The starting design was an 85-residue minibinder that lay with two helices against its target, the ribosomal silencing factor RsfS from Elusimicrobiota.

Target sequence: MTKIDFFTLAIKAAEIADDKKAVDTIILDIRGVTAIANYFVITTAFSTPQINAISLGIEKIFKEQDIKPLRKDGVSSSSWRVIDYGGIVIHVMSPGIRESYKLEKLWENAKIIEPKILKVKSKKTDCRH

Starting design: QFSEEQKRFVKKLLRNMLELFKRFLRRRRALRASGGSEEELEDVDFGIAILKMYYRRLKKFAEENFPDDEEIRRLIREVDEVLAQ

A model of the two together, with the target as the first chain:
């Protein structure tokens, strides 16, 4: 039985988004209310094709690990994509959607983890300044 | 059963959801009044639908675990009233 580490999946989703040139990626730690999710990944993309590429990239990698979305109903938008894996929920949003609705304000008291900071620490450690 | 920290988190989340529902609904009203594009209307409607999904999960959790908390009941009532419009 495979143990699902949702934090590791959140980091992986953020890495895929960054590889697809998304910006302003954050991870929200919401484990205080487990009925909704453990982590949210929120990232910004600038076009529908980029949103699709990020979403498909995440889905492909998670499927290879036998991780399927809990829900993938017909509610969709060309500027806003949500992928719900239960313990992790991924939002890929256009800049306009992200700024206008500020959905991350919903989680304002959650711990914010910026994956780019983690990548900088990893590179610094590897490069030894 | 659940810590006071979780109860405070749920209350904060409900307050934030109430404000976001009001914001989304105000945005939808403005788009309808100004003749906003179909894409813009679809985006706000999608956002409302996603927020309702989260609220439904949070409401169920809160009612099951904090049924006697007066502020949580008040916040749930307020959100339900906004959604009943």
């Amino acid at each position: 039985m495979t143990k699902i580490d949702f934090f590791t999946l959140a980091i992986k989703a953020a890495e895929i988004a960054d590889d697809k040139k998304a910006v302003d990626t954050i991870i929200l730690d919401i484990r205080g209310v487990t009925a909704i999710a453990n982590y949210f990944v929120i990232t910004t993309a600038f076009s529908t094709p980029q949103i699709n590429a990020i979403s498909l990239g995440i889905e492909k990698i998670f499927k290879e690990q036998d991780i399927k979305p809990l829900r993938k109903d017909g509610v969709s938008s060309s500027s806003w994509r949500v992928i719900d894996y239960g313990g992790i929920v991924i939002h890929v949003m256009s800049p306009g959607i992200r700024e206008s609705y500020k959905l991350e304000k919903l989680w304002e008291n959650a711990k914010i983890i910026e994956p780019k900071i983690l990548k900088v620490k990893s590179k610094k450690t590897d490069c030894r300044h | 059963q659940f810590s006071e920290e979780q109860k405070r988190f749920v209350k904060k989340l409900l307050r934030n959801m109430l404000e976001l529902f009001k914001r989304f609904l105000r945005r939808r009203r403005a788009l309808r009044a100004s003749g906003g594009s179909e894409e813009e209307l679809e985006d706000v409607d999608f956002g409302i639908a996603i927020l309702k999904m989260y609220y439904r999960r949070l409401k169920k959790f809160a009612e099951e675990n904090f049924p006697d908390d007066e502020e949580i009941r008040r916040l749930i009532r307020e959100v339900d009233e906004v959604l009943a419009q």

The binder's first helix ran past the target's Val33, Leu106 and Tyr101. Its second reached from the target loop around Ser77, across strands carrying Trp80, Val82 and His91, to the loop around Ile36. All structures and binding changes here came from a computer model's assessment of each variant's interface, not from measurement.

The first design, Asn16→Asp with Phe61→His, was predicted to be neutral, so the parent sequence, meaning the best design so far, stayed unchanged. Asp16 lost a hydrogen bond to the backbone of target Leu106, and His61 touched target Ala35 but no longer Val33. New packing between binder Met53 and target Asp84 may have helped compensate.

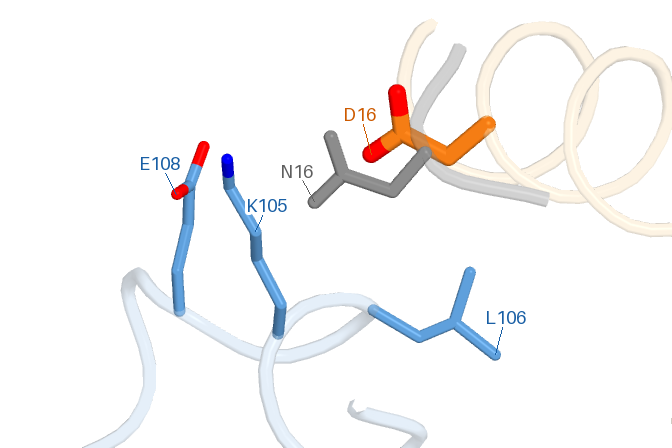
Asn16→Asp beside target Lys105, Leu106 and Glu108, with the old side chain gray, the new one orange and target residues blue. Only one of the repeated predictions is pictured each time, with dashes for its possible hydrogen bonds; the text goes by what most predictions agree on, which may be fewer bonds.

Combining Phe9→Lys, Arg23→Ala, Met53→His and Tyr54→Glu was predicted to weaken binding. His53 gained hydrogen bonds to target Arg71 and Asp84, but those to Ser100 and His91 disappeared, as did the binder's Phe9 packing. Trading two aromatic rings for charges may have cost more than the histidine returned.

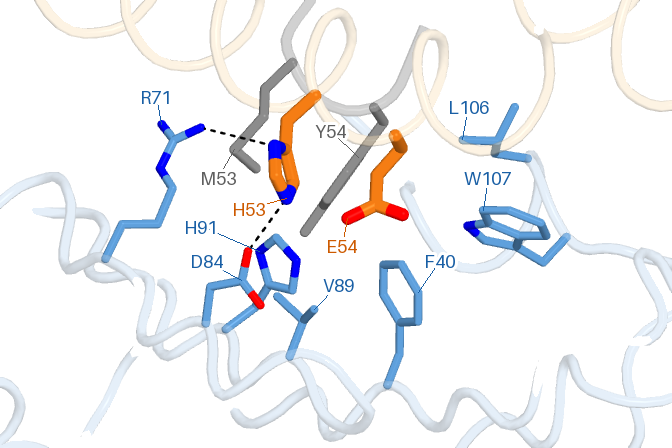
Tyr54→Glu and Met53→His near target Phe40, Arg71, Asp84 and His91.

Leu13→Gln, Arg23→His, Asp43→Glu and Phe46→Arg were together predicted to be deleterious. Binder Phe46 had covered the target's Val75–Ser77 loop, Trp80 and Val82, whereas arginine engaged only Ser77. That lost nonpolar cover was a plausible cause, although the other three replacements also shed contacts.

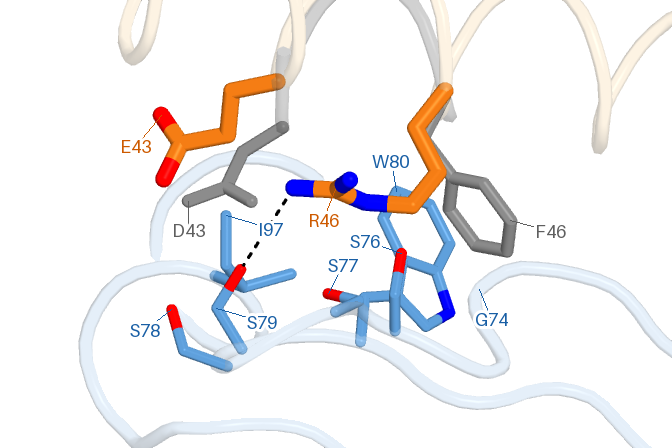
Phe46→Arg and Asp43→Glu near target Ser77, Trp80 and Ile97.

Pairing Leu13→Arg with Met17→His was predicted to weaken binding. Arg13 hydrogen-bonded to the backbone of target Leu106, but binder Asn16 stopped doing so. His17 still touched that leucine, yet polar side chains probably suited the greasy Leu106–Trp107 patch less well.

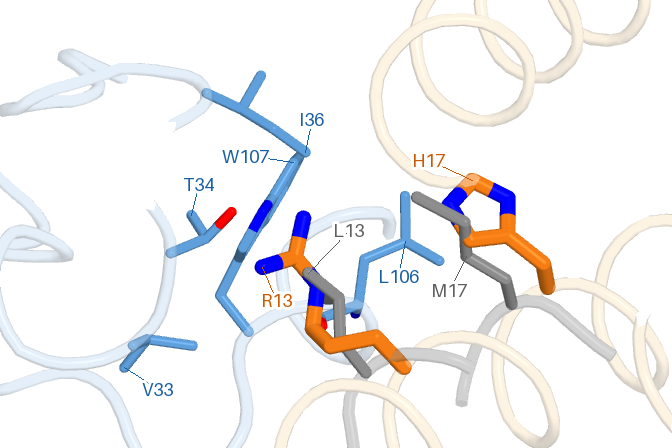
Leu13→Arg and Met17→His with target Val33, Leu106 and Trp107.

Phe24→Trp with Glu42→Asp was predicted to strengthen binding, and this design became the parent sequence. Tryptophan kept the contacts with target Trp80 and Tyr101, reached Leu103, and donated a hydrogen bond to the Tyr101 backbone, something a phenylalanine ring cannot do. Asp42 only grazed target Ser76, though neither replacement was tested alone.

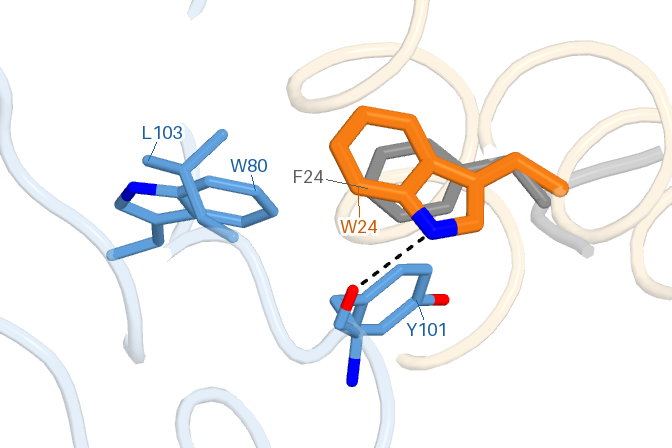
Phe24→Trp among target Trp80, Tyr101 and Leu103.

The next design carried Arg23→Phe, Glu39→Asp, Glu40→Arg and Phe61→Met, a set predicted to be deleterious. Binder Glu39 had hydrogen-bonded to target Ser78 and Ser79, which the shorter aspartate apparently could not reach. Met61 preserved the contact with target Ala35, while Phe23 and Arg40 found no lasting partners.

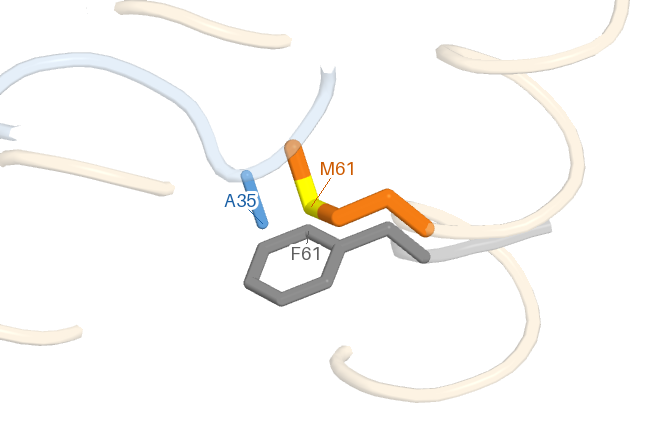
Phe61→Met next to target Ala35.

Weaker binding was predicted for Asp43→Ile with Tyr54→Pro. Ile43 exchanged a hydrogen bond to target Ser77 for packing against Tyr101. Pro54 gave up the tyrosine's contacts with target Phe40, Val89 and His91, and may also have distorted the helix, since proline lacks a backbone hydrogen-bond donor.

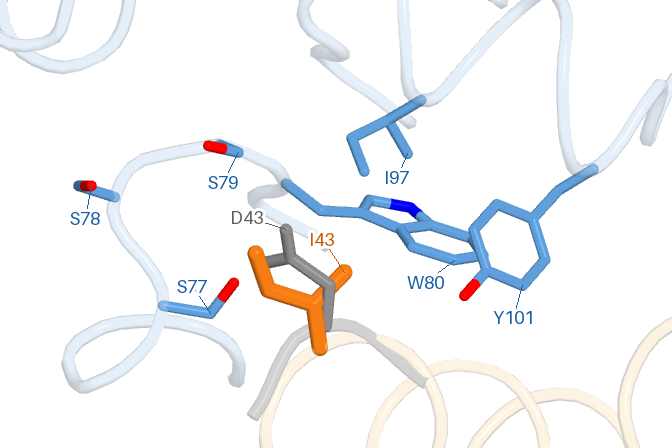
Asp43→Ile near target Ser77, Ile97 and Tyr101.

Met17→Trp and Leu58→Trp were predicted to be strongly deleterious as a pair. The original residues had sat against target Leu106 and near Val33 and Ile36, respectively. Two bulky rings may not have fitted, but the modelled complex was too uncertain to show why it suffered.

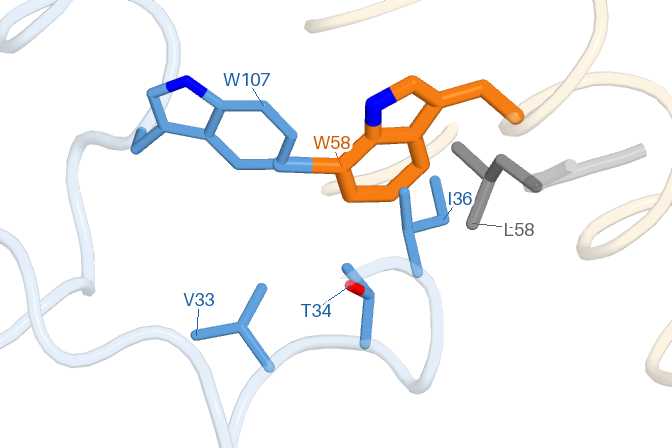
Leu58→Trp with target Val33, Thr34, Ile36 and Trp107.

Lys12→Leu plus Asp43→Ser was predicted to weaken binding sharply. In the parent sequence, Lys12 formed a salt bridge with target Glu108, and Asp43 contacted target Ser77 and Ile97. The new binder could not be placed reliably, so its contacts offered no explanation.

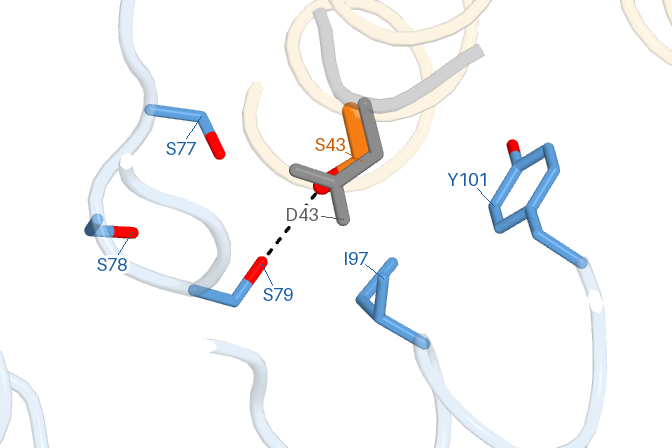
Asp43→Ser beside target Ser77, Ile97 and Tyr101.

For Asn16→Met with Gly47→Ile, the prediction was much weaker binding, with no trustworthy arrangement of the complex. Methionine lacks the amide that had bonded to the backbone of target Leu106, and a branched isoleucine may have crowded target Trp80.

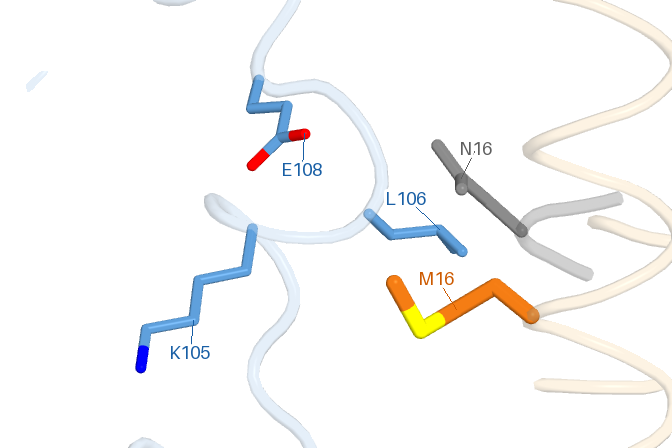
Asn16→Met near target Lys105, Leu106 and Glu108.

Lys12→Gly together with Arg57→Tyr was predicted to be highly deleterious. The salt bridges to target Glu108 and Asp84 both vanished, and Tyr57 rested on target Ile36 without the arginine's backbone hydrogen bond. Flexible glycine may also have loosened the first helix, where binder Trp24 lost some packing.

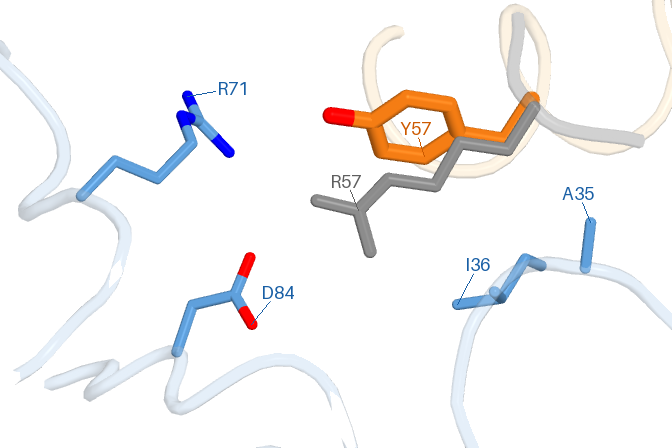
Arg57→Tyr with target Ala35, Ile36, Arg71 and Asp84.

Leu20→Phe with Asp43→Ile was predicted to be beneficial, and both were carried forward. The larger Phe20 spread from target Leu106 onto Lys102 and Lys105, whose long carbon chains can support a ring. Ile43 touched target Ile97 and Tyr101 just as it had alongside Tyr54→Pro, which suggested that proline had been the liability in that earlier design.

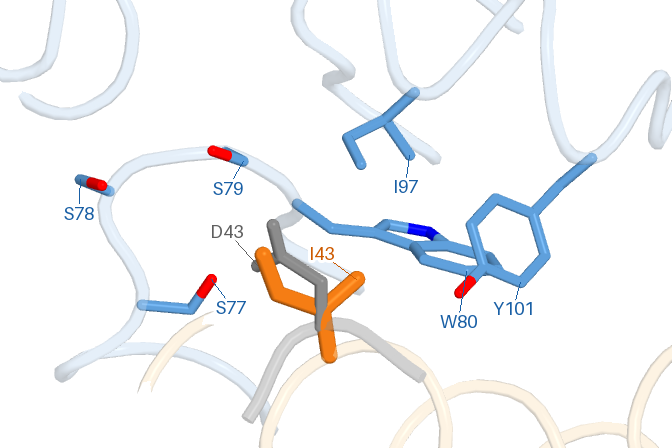
Asp43→Ile with target Ser77, Trp80, Ile97 and Tyr101.

A design combining Phe9→Gly, Gly47→Ala, Ile50→Asp and Phe61→Trp was predicted to strengthen binding and became the parent sequence. Ala47 tucked its methyl group against target Trp80 and Tyr101. Asp50 left target Val82 for a salt bridge with Arg71 and a hydrogen bond to Tyr101, while Trp61 stayed on target Ala35. Together these gains apparently outweighed the packing lost with binder Phe9.

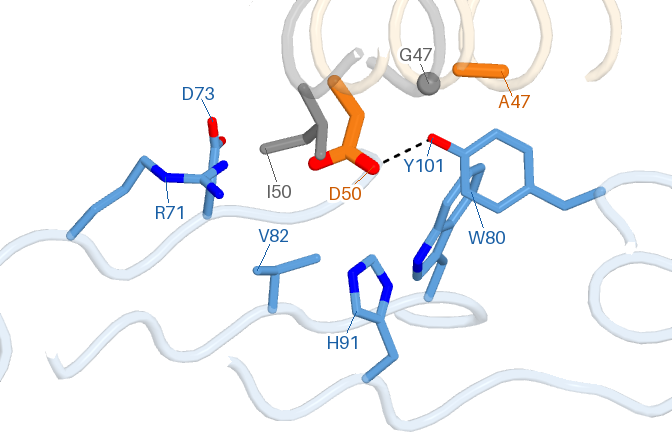
Ile50→Asp and Gly47→Ala among target Arg71, Trp80, Val82 and Tyr101.

Arg27→Trp, Tyr54→Phe, Arg57→Asn and Leu58→Met were jointly predicted to weaken binding greatly. They removed the hydroxyl that bonded to target His91 and the charge that paired with target Asp84. Without a dependable structure, the drop could not be traced to any one replacement.

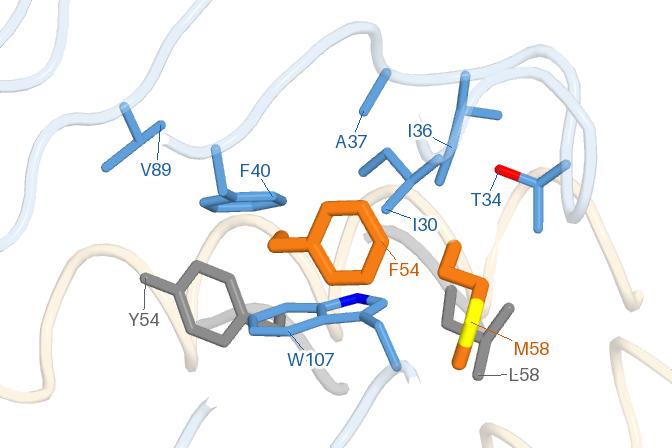
Tyr54→Phe and Leu58→Met near target Thr34, Ile36 and Phe40.

Arg8→Glu with Tyr54→Ile was predicted to be beneficial, and both entered the parent sequence. The contacts did not explain this: Glu8 merely brushed target Asn109, and Ile54 traded target Phe40 and His91 for glancing contacts with Ile36, Tyr101, Leu106 and Trp107. The His91 hydrogen bond was evidently dispensable here.

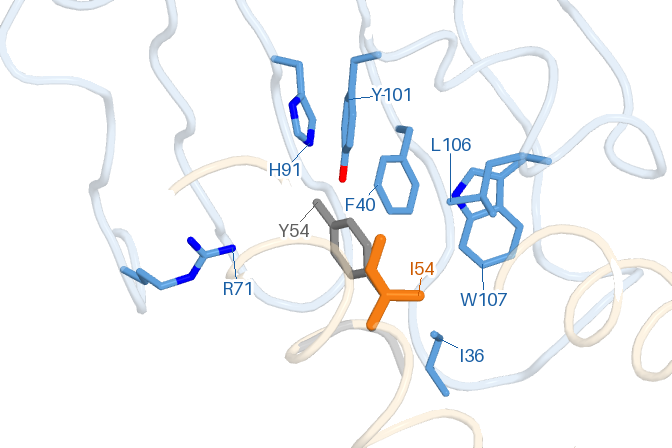
Tyr54→Ile surrounded by target Ile36, Phe40, His91, Tyr101, Leu106 and Trp107.

Phe20→Ile combined with Phe46→Ala was predicted to be severely deleterious. Ile20 retained target Leu106 but lost both lysines, and Ala46 kept only Trp80 from a target patch that had included Asp73 through Val75 and Val82. The smaller side chains probably left too much surface uncovered.

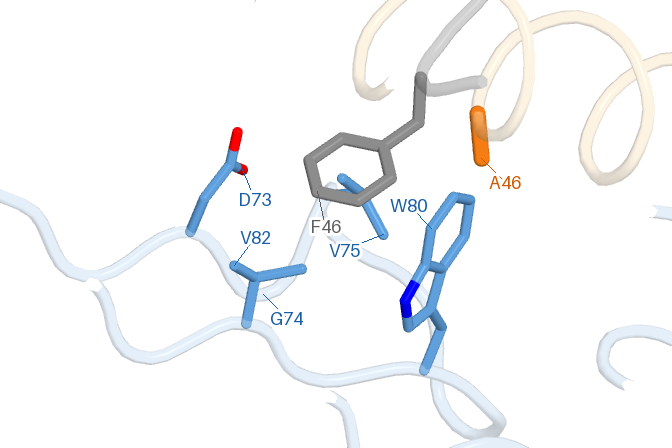
Phe46→Ala with target Asp73, Gly74, Val75, Trp80 and Val82.

Lys12→Gln with Trp61→Asp was predicted to be neutral and was not kept. Gln12 replaced the salt bridge to target Glu108 with a hydrogen bond, and Asp61 swapped packing along the target's Thr34–Ile36 loop for a hydrogen bond to Thr34. The new polar contacts may have roughly repaid the losses.

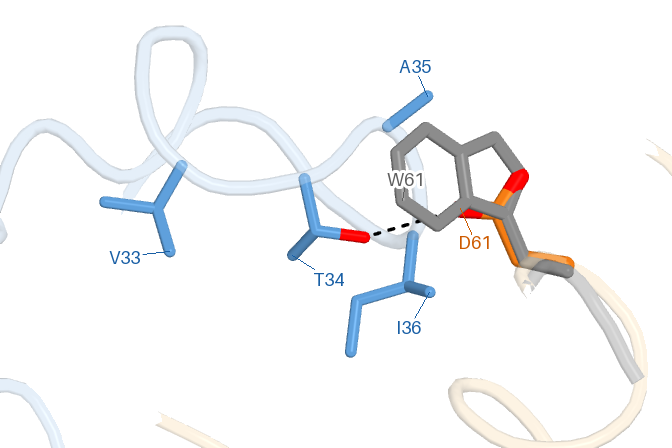
Trp61→Asp beside target Val33, Thr34, Ala35 and Ile36.

The best design overall carried Arg8→Glu, Phe9→Gly, Leu20→Phe, Phe24→Trp, Glu42→Asp, Asp43→Ile, Gly47→Ala, Ile50→Asp, Tyr54→Ile and Phe61→Trp. It was predicted to bind far better than the starting design, with a confidently modelled interface.

Final sequence: QFSEEQKEGVKKLLRNMLEFFKRWLRRRRALRASGGSEEELDIVDFAIADLKMIYRRLKKWAEENFPDDEEIRRLIREVDEVLAQ

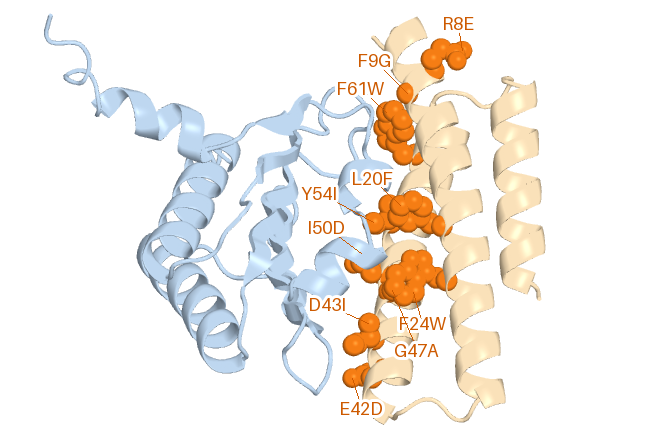
The whole final complex, with the target pale blue, the binder pale orange and side chains that differ from the start as orange spheres.

On the binder's first helix, the predictions favored nonpolar cover for target Leu106 from Leu13, Met17 and an aromatic at position 20, with Trp24 against target Tyr101. Polar residues bordered that patch: Asn16 bonded to the target backbone, and lysine or glutamine at position 12 reached target Glu108.

On the second helix, they favored Phe46 across target Val75, Trp80 and Val82, flanked by a hydrophobic Ile43 and a small Ala47. Acidic side chains at binder positions 39, 42 and 50 hydrogen-bonded to target Ser77, Ser76 and Tyr101, respectively. Arg57, Leu58 and Trp61 met the target's Thr34–Ile36 loop, though position 61 appeared tolerant, and isoleucine served at 54.

The predictions disfavored designs that stripped the rings from binder positions 20 and 46, put polar residues at 13, added much bulk at 17, 47 or 58, replaced Arg57, or placed proline or glutamate at 54. Because replacements always came in groups, each of these preferences remained an inference from combinations.